# Substitutions in an antibody Fv directed at RusA

The target was the Holliday junction resolvase RusA from Bacillaceae.

Target sequence: MGIKLTIPGRCVPAVRMTQRSKYTKQAKRYLSYKQSVAIIARHKYKGEPIDDKLSVNLKVYLSGGNQGDIDNYFKSVTDACNKIIYKDDRQIVKAEMQKIECGKKDERVEVNFMRLE

Starting Fv, numbered sequentially along each chain: VH: QVQLVESGGGVVRPGRSLRLSCAASGFTFSDYVMNWVRQAPGKGLEWVAYIVAPPDEAYYRDSVKGRFTISRDDSKNTLYLQMNSLRTEDTAVYYCARLLPGEDEDQLPVQSFDVWGLGTTVTVSS VL: DIVMTQSPLSLSVTPGEPASISCRSSQSLLFKGRQTELDWYLQKPGHSPQLLIYLLSNRLSGVPDRFSGSGSGTEYTLKISRVEAEDVGVYYCMQGLQIPPTFGQGTKLEIK

Structure prediction before any mutation:
């Protein structure tokens, strides 16, 4: 039994940030997206952060346009959920990730966090 | 200069509707979570609703859910509150407010209102 | 909903003297073991509210250092080391931990 989140809208992929690059429009857009995802996660998951090892299934629904590497979408969502859904993202020991083509209105992220024994 | 200016308040009878607007300037509006907070005459502050930056997910206090709709138009830098089925207890000054932004990749989000508008008055009376 | 209770509801202070405002929450405001989601706001007469202190003890840029926030558990305090005439208004604590965010009733600060 996993924790399932649906995050509406187009996912913003993680960008690498340095002292200088964190002031770019790209970095600010990413930080804004993380804030929004974290708020959604806080609202949808009220429990204590999970302490077990995790398997994560991520589906990113995108409608054309410039697309980043799938691992940057994964990092974007899992970093936003860190300390909210689970204690430490190092608990993630298995991951499945997909980019899925869709219509503009259907852009979203579907993510499932599953405990492993 | 960061600024929020509300408009659209007025005097209406119970059961009627009003639409409030909040014009934002001096910052990248589409990057911010935006809120409505109200203050009844002589009373304290009461949070009403907020809307996250894309994907525009909205959250409401229970007493307004189903009657009020928060929305945003990022191309116009404008926040809206559609208020339907108004009641006398909705009488208040309505402020729009901006959520304090995150500064670093490693910071947990702050749930604090760093910029407030001037307010617009809604009076619901017979 | 988390109930925020302020005391006193009103205080009069001689200019230059310290002031202390208490806030109590109906439950801990510690978010997932990492940060205490308590803010302090000031509403000066005839004005919109303004943020003073966020996450328990962080002063917003431009707020004088005579304002300080502290607390633990469910008890929180805003201190003003030397009250000035410009500090007059109503002070609100707010919890940001849960939706809905909720405010205390307010504490009116006046000058004697």
């Amino acid at each position: 039994m996993g924790i399932k989140l649906t995050i509406p809208g187009r996912c913003v992929p993680a960008v690498r940030m340095t002292q200088r690059s964190k002031y770019t429009k790209q970095a600010k857009r990413y930080l804004s997206y993380k804030q929004s995802v974290a708020i959604i996660a806080r609202h949808k998951y009220k429990g204590e952060p999970i302490d077990d090892k995790l398997s994560v299934n991520l589906k990113v629904y995108l409608s054309g346009g410039n697309q980043g590497d799938i691992d940057n979408y994964f990092k974007s969502v899992t970093d936003a959920c860190n300390k909210i859904i689970y204690k430490d993202d190092r608990q993630i020991v298995k991951a499945e990730m997909q980019k899925i083509e869709c219509g503009k209105k259907d852009e979203r992220v579907e993510v499932n966090f599953m405990r492993l024994e | 200069q960061v600024q929020l200016v509300e408009s659209g308040g007025g005097v209406v009878r119970p059961g009627r509707s009003l639409r409030l607007s909040c014009a934002a300037s001096g910052f990248t509006f589409s990057d911010y979570v935006m809120n409505w907070v109200r203050q009844a005459p002589g009373k304290g502050l009461e949070w009403v609703a907020y809307i996250v930056a894309p994907p525009d997910e909205a959250y409401y206090r229970d007493s307004v859910k189903g009657r009020f709709t928060i929305s945003r138009d990022d191309s116009k830098n404008t926040l809206y509150l559609q208020m339907n089925s108004l009641r006398t207890e909705d009488t208040a000054v309505y402020y729009c407010a901006r959520l304090l932004p995150g500064e670093d990749e490693d910071q947990l989000p702050v749930q604090s209102f760093d910029v407030w508008g001037l307010g617009t008055t809604v009076t619901v009376s017979s | 909903d988390i109930v925020m209770t302020q005391s006193p509801l009103s205080l009069s202070v001689t200019p230059g003297e310290p002031a202390s405002i208490s806030c109590r929450s109906s439950q801990s405001l510690l978010f997932k073991g990492r940060q205490t989601e308590l803010d302090w706001y000031l509403q000066k007469p005839g004005h919109s509210p303004q943020l003073l202190i966020y996450l328990l003890s962080n002063r917003l840029s431009g707020v004088p250092d005579r304002f300080s926030g502290s607390g633990s558990g469910t008890e929180y305090t805003l201190k003003i080391s030397r009250v000035e005439a410009e500090d007059v208004g109503v002070y609100y604590c707010m919890q940001g931990l849960q939706i809905p965010p909720t405010f205390g009733q307010g504490t009116k600060l006046e000058i004697k």

All structures and binding outcomes described here were computed predictions, not measurements.

## Design 1: heavy-chain Y32N / light-chain F31L

The predicted verdict on heavy-chain Y32N with light-chain F31L was impaired binding relative to the starting Fv, which served as the template. Light-chain F31 had rested against target R42 and I84, whereas the smaller leucine only grazed target R42 and K83. Neighboring light-chain K32 also lost its hydrogen bonds to the backbone of target G47 and I84, and its packing against I84.

Heavy-chain position 32 scarcely reached target S32 in either form. The light-chain substitution was therefore the likelier cause, although the pairing left this unproven. Neither was kept.

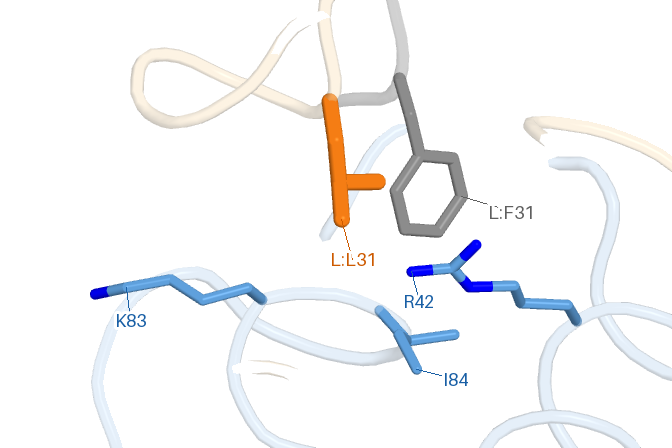
Light-chain F31L is shown with the old side chain in gray, the new one in orange, and target R42, K83 and I84 in blue. Only one of the repeated predictions is pictured each time, with dashes for its possible hydrogen bonds; the text goes by what most predictions agree on, which may be fewer bonds.

## Design 2: heavy-chain D31Q/L100I

Bearing heavy-chain D31Q/L100I, the Fv was predicted to bind with about the same strength. Glutamine preserved the aspartate's packing and backbone hydrogen bond with target S32 and also reached target K28. Isoleucine preserved the leucine's backbone hydrogen bond to target Q35. Main-chain bonds can survive a change of side chain, which may explain the tolerance. The template was unchanged.

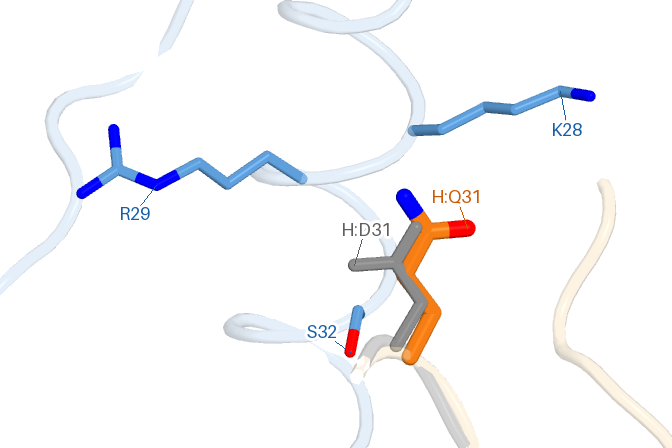
Heavy-chain D31Q is shown beside target K28, R29 and S32.

## Design 3: heavy-chain V52L

With heavy-chain V52L, the modelled Fv held the target more firmly. In CDR-H2, valine had lain against S36 and I39 on a target helix. Leucine, longer by one carbon, kept those contacts and extended to target I40.

Elsewhere, heavy-chain L108 gained contact with target I84, while heavy-chain D104 lost its salt bridge to target K22 and heavy-chain P109 its packing against target Q35. Fuller coverage of the hydrophobic helix face probably outweighed these losses. This design became the template.

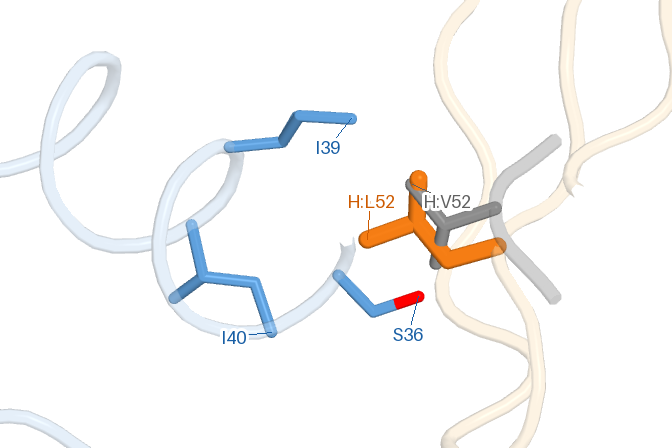
Heavy-chain V52L is shown with target S36, I39 and I40.

## Design 4: light-chain F31D

For light-chain F31D, the computed verdict was greatly impaired binding. Aspartate formed a salt bridge with target R42 but gave up the ring's packing against target R42 and I84. Heavy-chain L108 also lost contact with target I84.

An aromatic ring can cover both the flat end of an arginine and an adjacent hydrophobic side chain. A charge pair, which must pay to shed water, was apparently a poor replacement. The substitution was dropped.

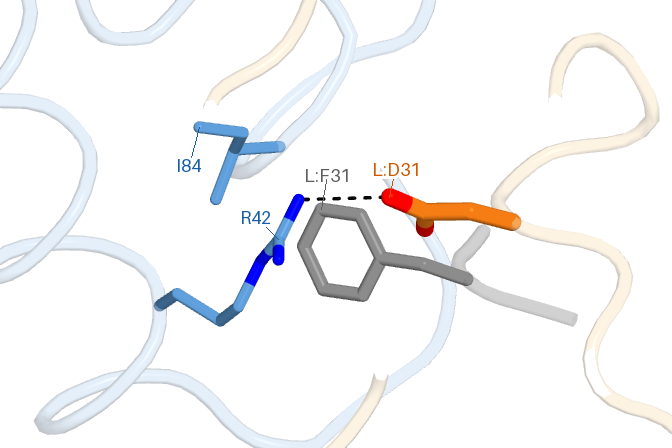
Light-chain F31D is shown with target R42 and I84.

## Design 5: heavy-chain G102P/Q107P

Carrying heavy-chain G102P/Q107P, the Fv was predicted to bind more strongly. In CDR-H3, G102 had only brushed target L31 and Q35, and the proline ring now settled against both. Heavy-chain position 107 made no lasting contact before or after, and heavy-chain L108 lost its contact with target I84.

The new packing offered the most direct explanation, but either proline might also have helped by stiffening the loop. Both entered the template.

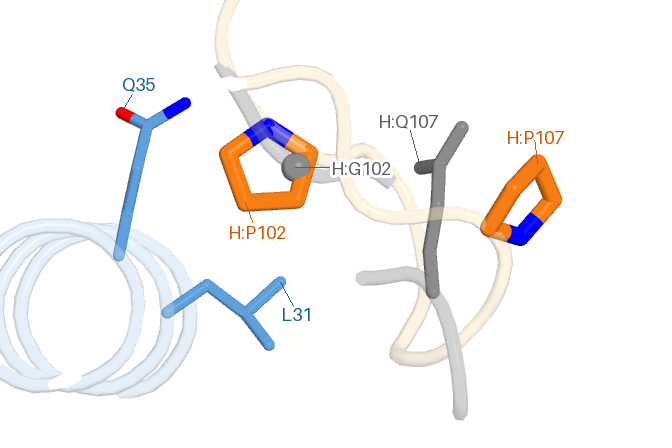
Heavy-chain G102P/Q107P is shown with target L31 and Q35.

## Design 6: heavy-chain P109F / light-chain E37F

With heavy-chain P109F and light-chain E37F, the Fv held the target less firmly in the prediction. Heavy-chain P109 had made a backbone hydrogen bond to target Q35, whereas phenylalanine merely skimmed target R42. Light-chain position 37 exchanged its salt bridge with target R42 for packing, and light-chain K32 lost its bond to the backbone of target Y45. The added rings seemingly could not repay the lost polar interactions, and neither was retained.

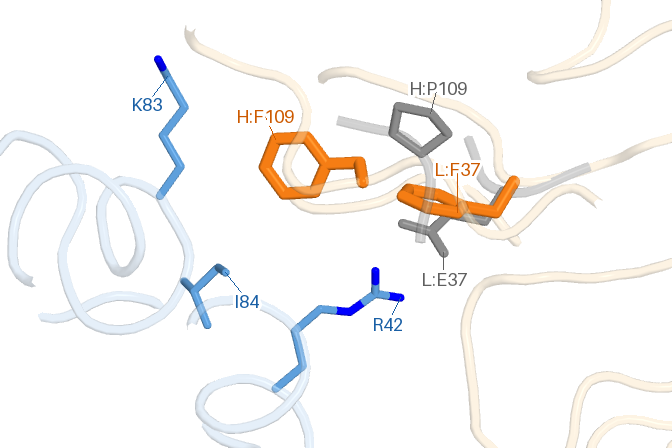
Heavy-chain P109F and light-chain E37F are shown with target R42, K83 and I84.

## Design 7: heavy-chain P54H / light-chain F31Y

The variant combining heavy-chain P54H and light-chain F31Y was predicted to be a roughly equivalent binder. The proline had hardly reached target R29 and S36, while histidine hydrogen-bonded to target S32 and lay against S32 and Y33.

The tyrosine still covered target R42, but both it and light-chain K32 lacked the former packing against target I84. Light-chain K32 also lost its bond to the backbone of target Y45, and light-chain R34 approached the like-charged target K83. A heavy-chain gain may have offset a light-chain loss. The template stayed as it was.

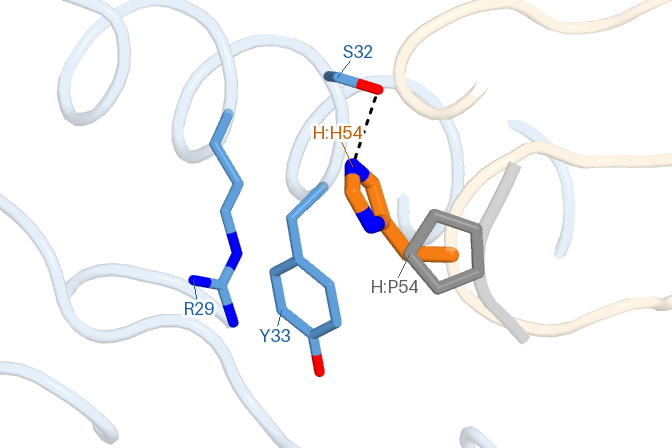
Heavy-chain P54H is shown with target R29, S32 and Y33.

## Design 8: heavy-chain E103R

Bearing heavy-chain E103R, the Fv bound with essentially unchanged predicted strength. Glutamate had made only glancing contact with target L31, and arginine found no stable partner, although heavy-chain L108 regained contact with target I84. Tolerance of a charge reversal suggested that this side chain contributed little to the interface. The substitution was not adopted.

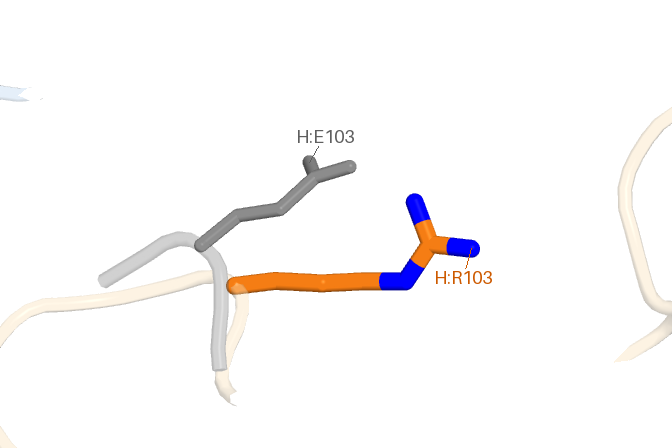
Heavy-chain E103R is shown with no target residue near enough to be drawn.

## Design 9: light-chain K32R/E37F

With light-chain K32R/E37F, the Fv was expected to hold the target less firmly. The lysine had donated hydrogen bonds to the backbone of target Y45, G47 and I84 while resting against P49 and I84. Arginine kept only the G47 bond and P49 contact, adding a salt bridge to target E48.

Light-chain F37 again replaced the salt bridge to target R42 with packing, and heavy-chain P109 gained a backbone hydrogen bond to that arginine. The new interactions appeared to be worth less than those they displaced, and the pair was discarded.

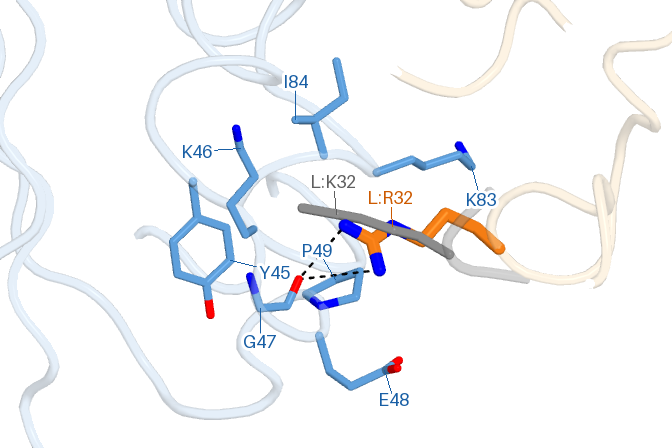
Light-chain K32R is shown with target Y45 through P49, K83 and I84.

## Design 10: light-chain K32H/E37K

The predicted verdict on light-chain K32H/E37K was impaired binding. Histidine lay against target P49 and K83 and bonded to the K83 backbone, but did not reproduce the lysine's hydrogen bonds. At light-chain position 37, lysine made no persistent contact, as might be expected when the partner of target R42 turns positive. Either loss could have accounted for the result, and the template was retained.

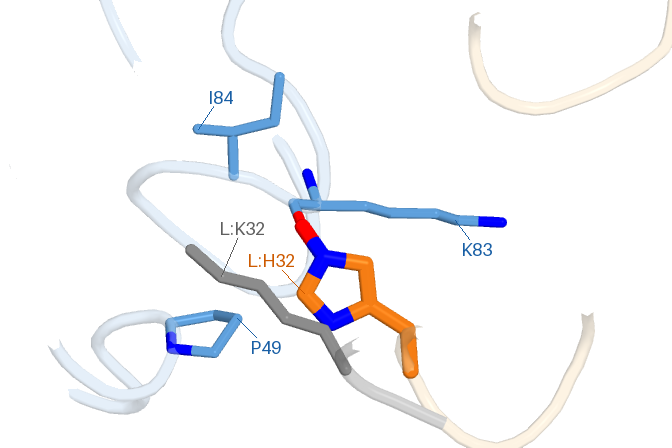
Light-chain K32H is shown with target P49, K83 and I84, with the old binder superimposed on the new pose.

## Design 11: heavy-chain D31E/P101D

Carrying heavy-chain D31E/P101D, the Fv was computed to bind less strongly. In this template, heavy-chain D31 formed a salt bridge with target R29. The longer glutamate lay against target K28 instead, keeping the backbone bond to target S32.

Heavy-chain position 101 remained at the fringe of target Q35, but adjacent P102 lost its packing against target L31, and light-chain R34 neared the positive target K83. Since glutamine had been tolerated at heavy-chain position 31 in an earlier template, removing the proline may have mattered by loosening CDR-H3, though the lost salt bridge could also have contributed. Neither substitution was kept.

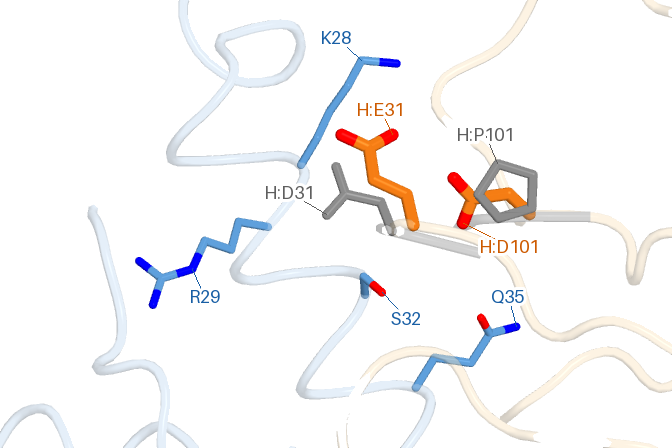
Heavy-chain D31E/P101D is shown with target K28, R29, S32 and Q35.

## Design 12: light-chain K32R

With light-chain K32R alone, the modelled Fv held the target less firmly. Arginine retained contact with target P49 but made none of the hydrogen bonds to the backbone of target Y45, G47 and I84. Positive charge was thus not enough: lysine's compact ammonium group probably fitted among these carbonyls better than the planar groups of arginine or histidine. Lysine stayed in the template.

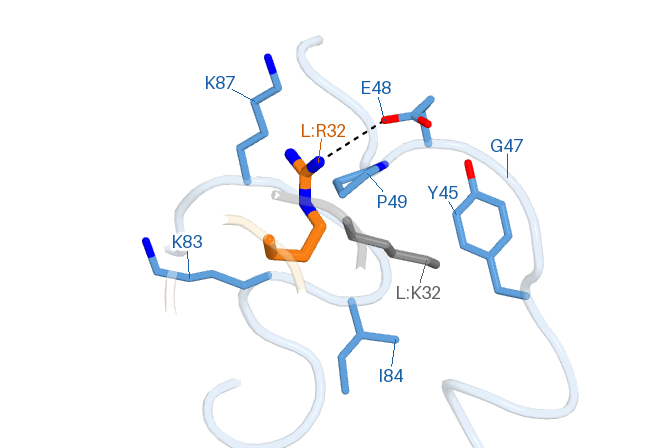
Light-chain K32R is shown with target Y45, G47, E48, P49, K83, I84 and K87.

## Design 13: heavy-chain E105W / light-chain Q35W

The variant with heavy-chain E105W and light-chain Q35W was predicted to be an impaired binder. Heavy-chain E105 had lain against target K34 and formed a salt bridge with it, despite the nearby negative target D79. Light-chain Q35 had only grazed target R42.

Neither tryptophan engaged the target consistently. Heavy-chain P54 gained contact with target Y33, while light-chain K32 lost its bond to the backbone of target Y45. The missing salt bridge was a plausible cause, although it was not tested separately. The pair was rejected.

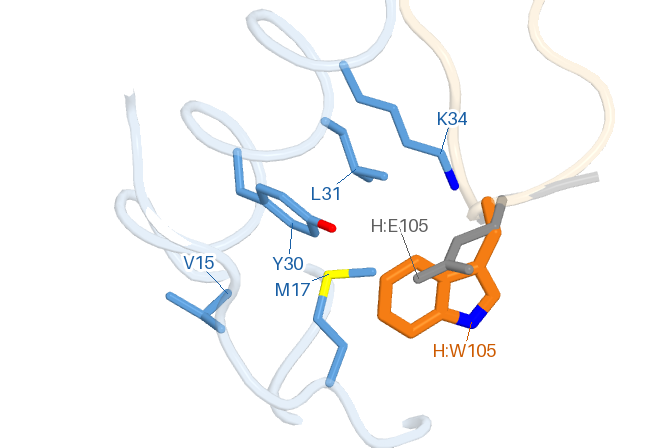
Heavy-chain E105W is shown with target V15, M17, Y30, L31 and K34.

## Design 14: heavy-chain V110D / light-chain F31E

Bearing heavy-chain V110D and light-chain F31E, the Fv was predicted to bind far less strongly. The valine had packed against target I39 and R42, and the phenylalanine against target R42 and I84. Aspartate barely reached target Q35, and glutamate had no lasting contact.

Light-chain K32 lost its contacts with target Y45, G47 and P49. Target R42 gained packing from light-chain I99 but now lay near the like charge of light-chain R34. As with light-chain F31D, carboxylates seemed unable to replace the nonpolar surface around this arginine. The template was unchanged.

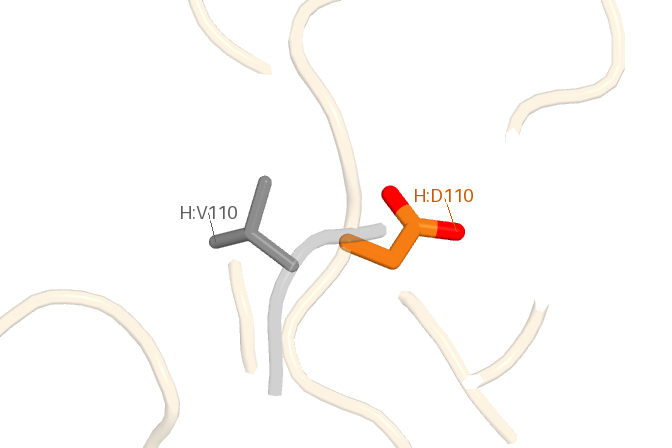
Heavy-chain V110D is shown with the old binder superimposed on the new pose and no target residue near enough to be drawn.

## Design 15: heavy-chain P54H/P55T

With heavy-chain P54H/P55T, the Fv held the target more firmly in the prediction. Where proline had made only marginal contact, histidine hydrogen-bonded to target S32 and fitted against R29, S32 and Y33. Threonine kept the contact of heavy-chain P55 with target P8 and added target I40. Heavy-chain E57 also came to rest against target P8 and I40.

Replacing consecutive prolines may have let CDR-H2 follow the target surface more closely. The histidine had made similar contacts in design 7, but neither substitution was tested alone, so the credit belonged to the pair. This design became the template.

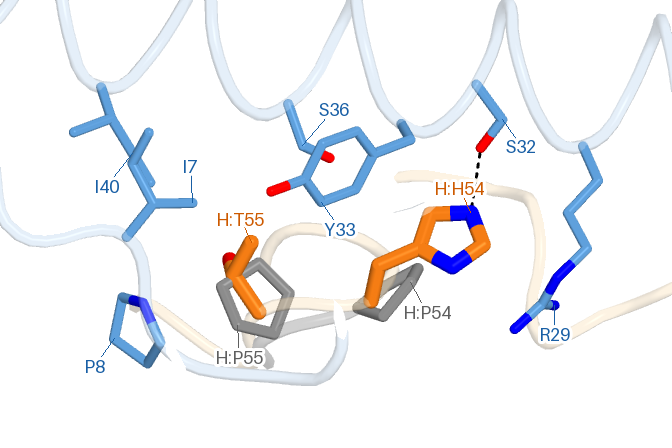
Heavy-chain P54H/P55T is shown with target I7, P8, R29, S32, Y33, S36 and I40.

## Design 16: heavy-chain P109N / light-chain R34D

For heavy-chain P109N with light-chain R34D, the computed verdict was roughly equivalent binding. Aspartate formed a salt bridge with target K83, against which the arginine had simply packed, and heavy-chain E105 gained a backbone hydrogen bond to target K34. However, target Q35 lost both the backbone bond from heavy-chain position 109 and the packing of heavy-chain L108. Gains and losses may have cancelled, and the pair was not adopted.

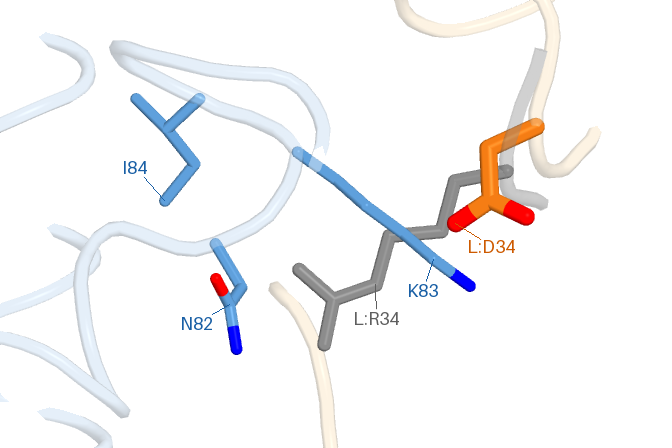
Light-chain R34D is shown with target N82, K83 and I84.

## Heavy-chain V52L/P54H/P55T/G102P/Q107P

Design 15 was the best overall, carrying heavy-chain V52L/P54H/P55T/G102P/Q107P with the original light chain. Its predicted binding was far better than that of the starting Fv, and its interface was modelled with confidence.

Final sequence: VH: QVQLVESGGGVVRPGRSLRLSCAASGFTFSDYVMNWVRQAPGKGLEWVAYILAHTDEAYYRDSVKGRFTISRDDSKNTLYLQMNSLRTEDTAVYYCARLLPPEDEDPLPVQSFDVWGLGTTVTVSS VL: DIVMTQSPLSLSVTPGEPASISCRSSQSLLFKGRQTELDWYLQKPGHSPQLLIYLLSNRLSGVPDRFSGSGSGTEYTLKISRVEAEDVGVYYCMQGLQIPPTFGQGTKLEIK

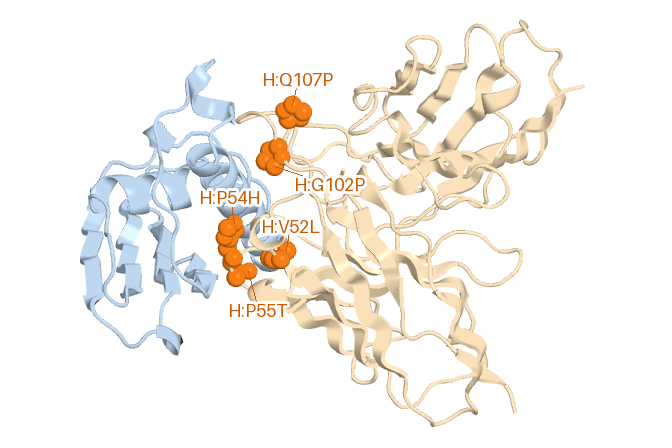
The whole final complex is shown with the target in pale blue, the binder in pale orange, and side chains that differ from the start as orange spheres.

## What the predictions favored

Along the target's helical surface, the predictions favored closer heavy-chain packing. Leucine at position 52 covered target I39 and I40, the H54/T55 pair extended contact around target S32, Y33 and I40, and the P102/P107 pair placed a ring against target L31 and Q35. They also favored keeping a nonpolar heavy-chain V110 against target I39 and R42 and an acidic heavy-chain E105 beside target K34, although that evidence came from paired substitutions.

On the light chain, they favored an aromatic ring at position 31 over target R42 and I84, lysine at position 32 to bond with the target's loop backbone, and probably glutamate at position 37 to pair with target R42. The changes to avoid were acids in place of the nonpolar groups around target R42, arginine in place of light-chain K32, and, less certainly, bulky aromatic residues in place of salt-bridging glutamates.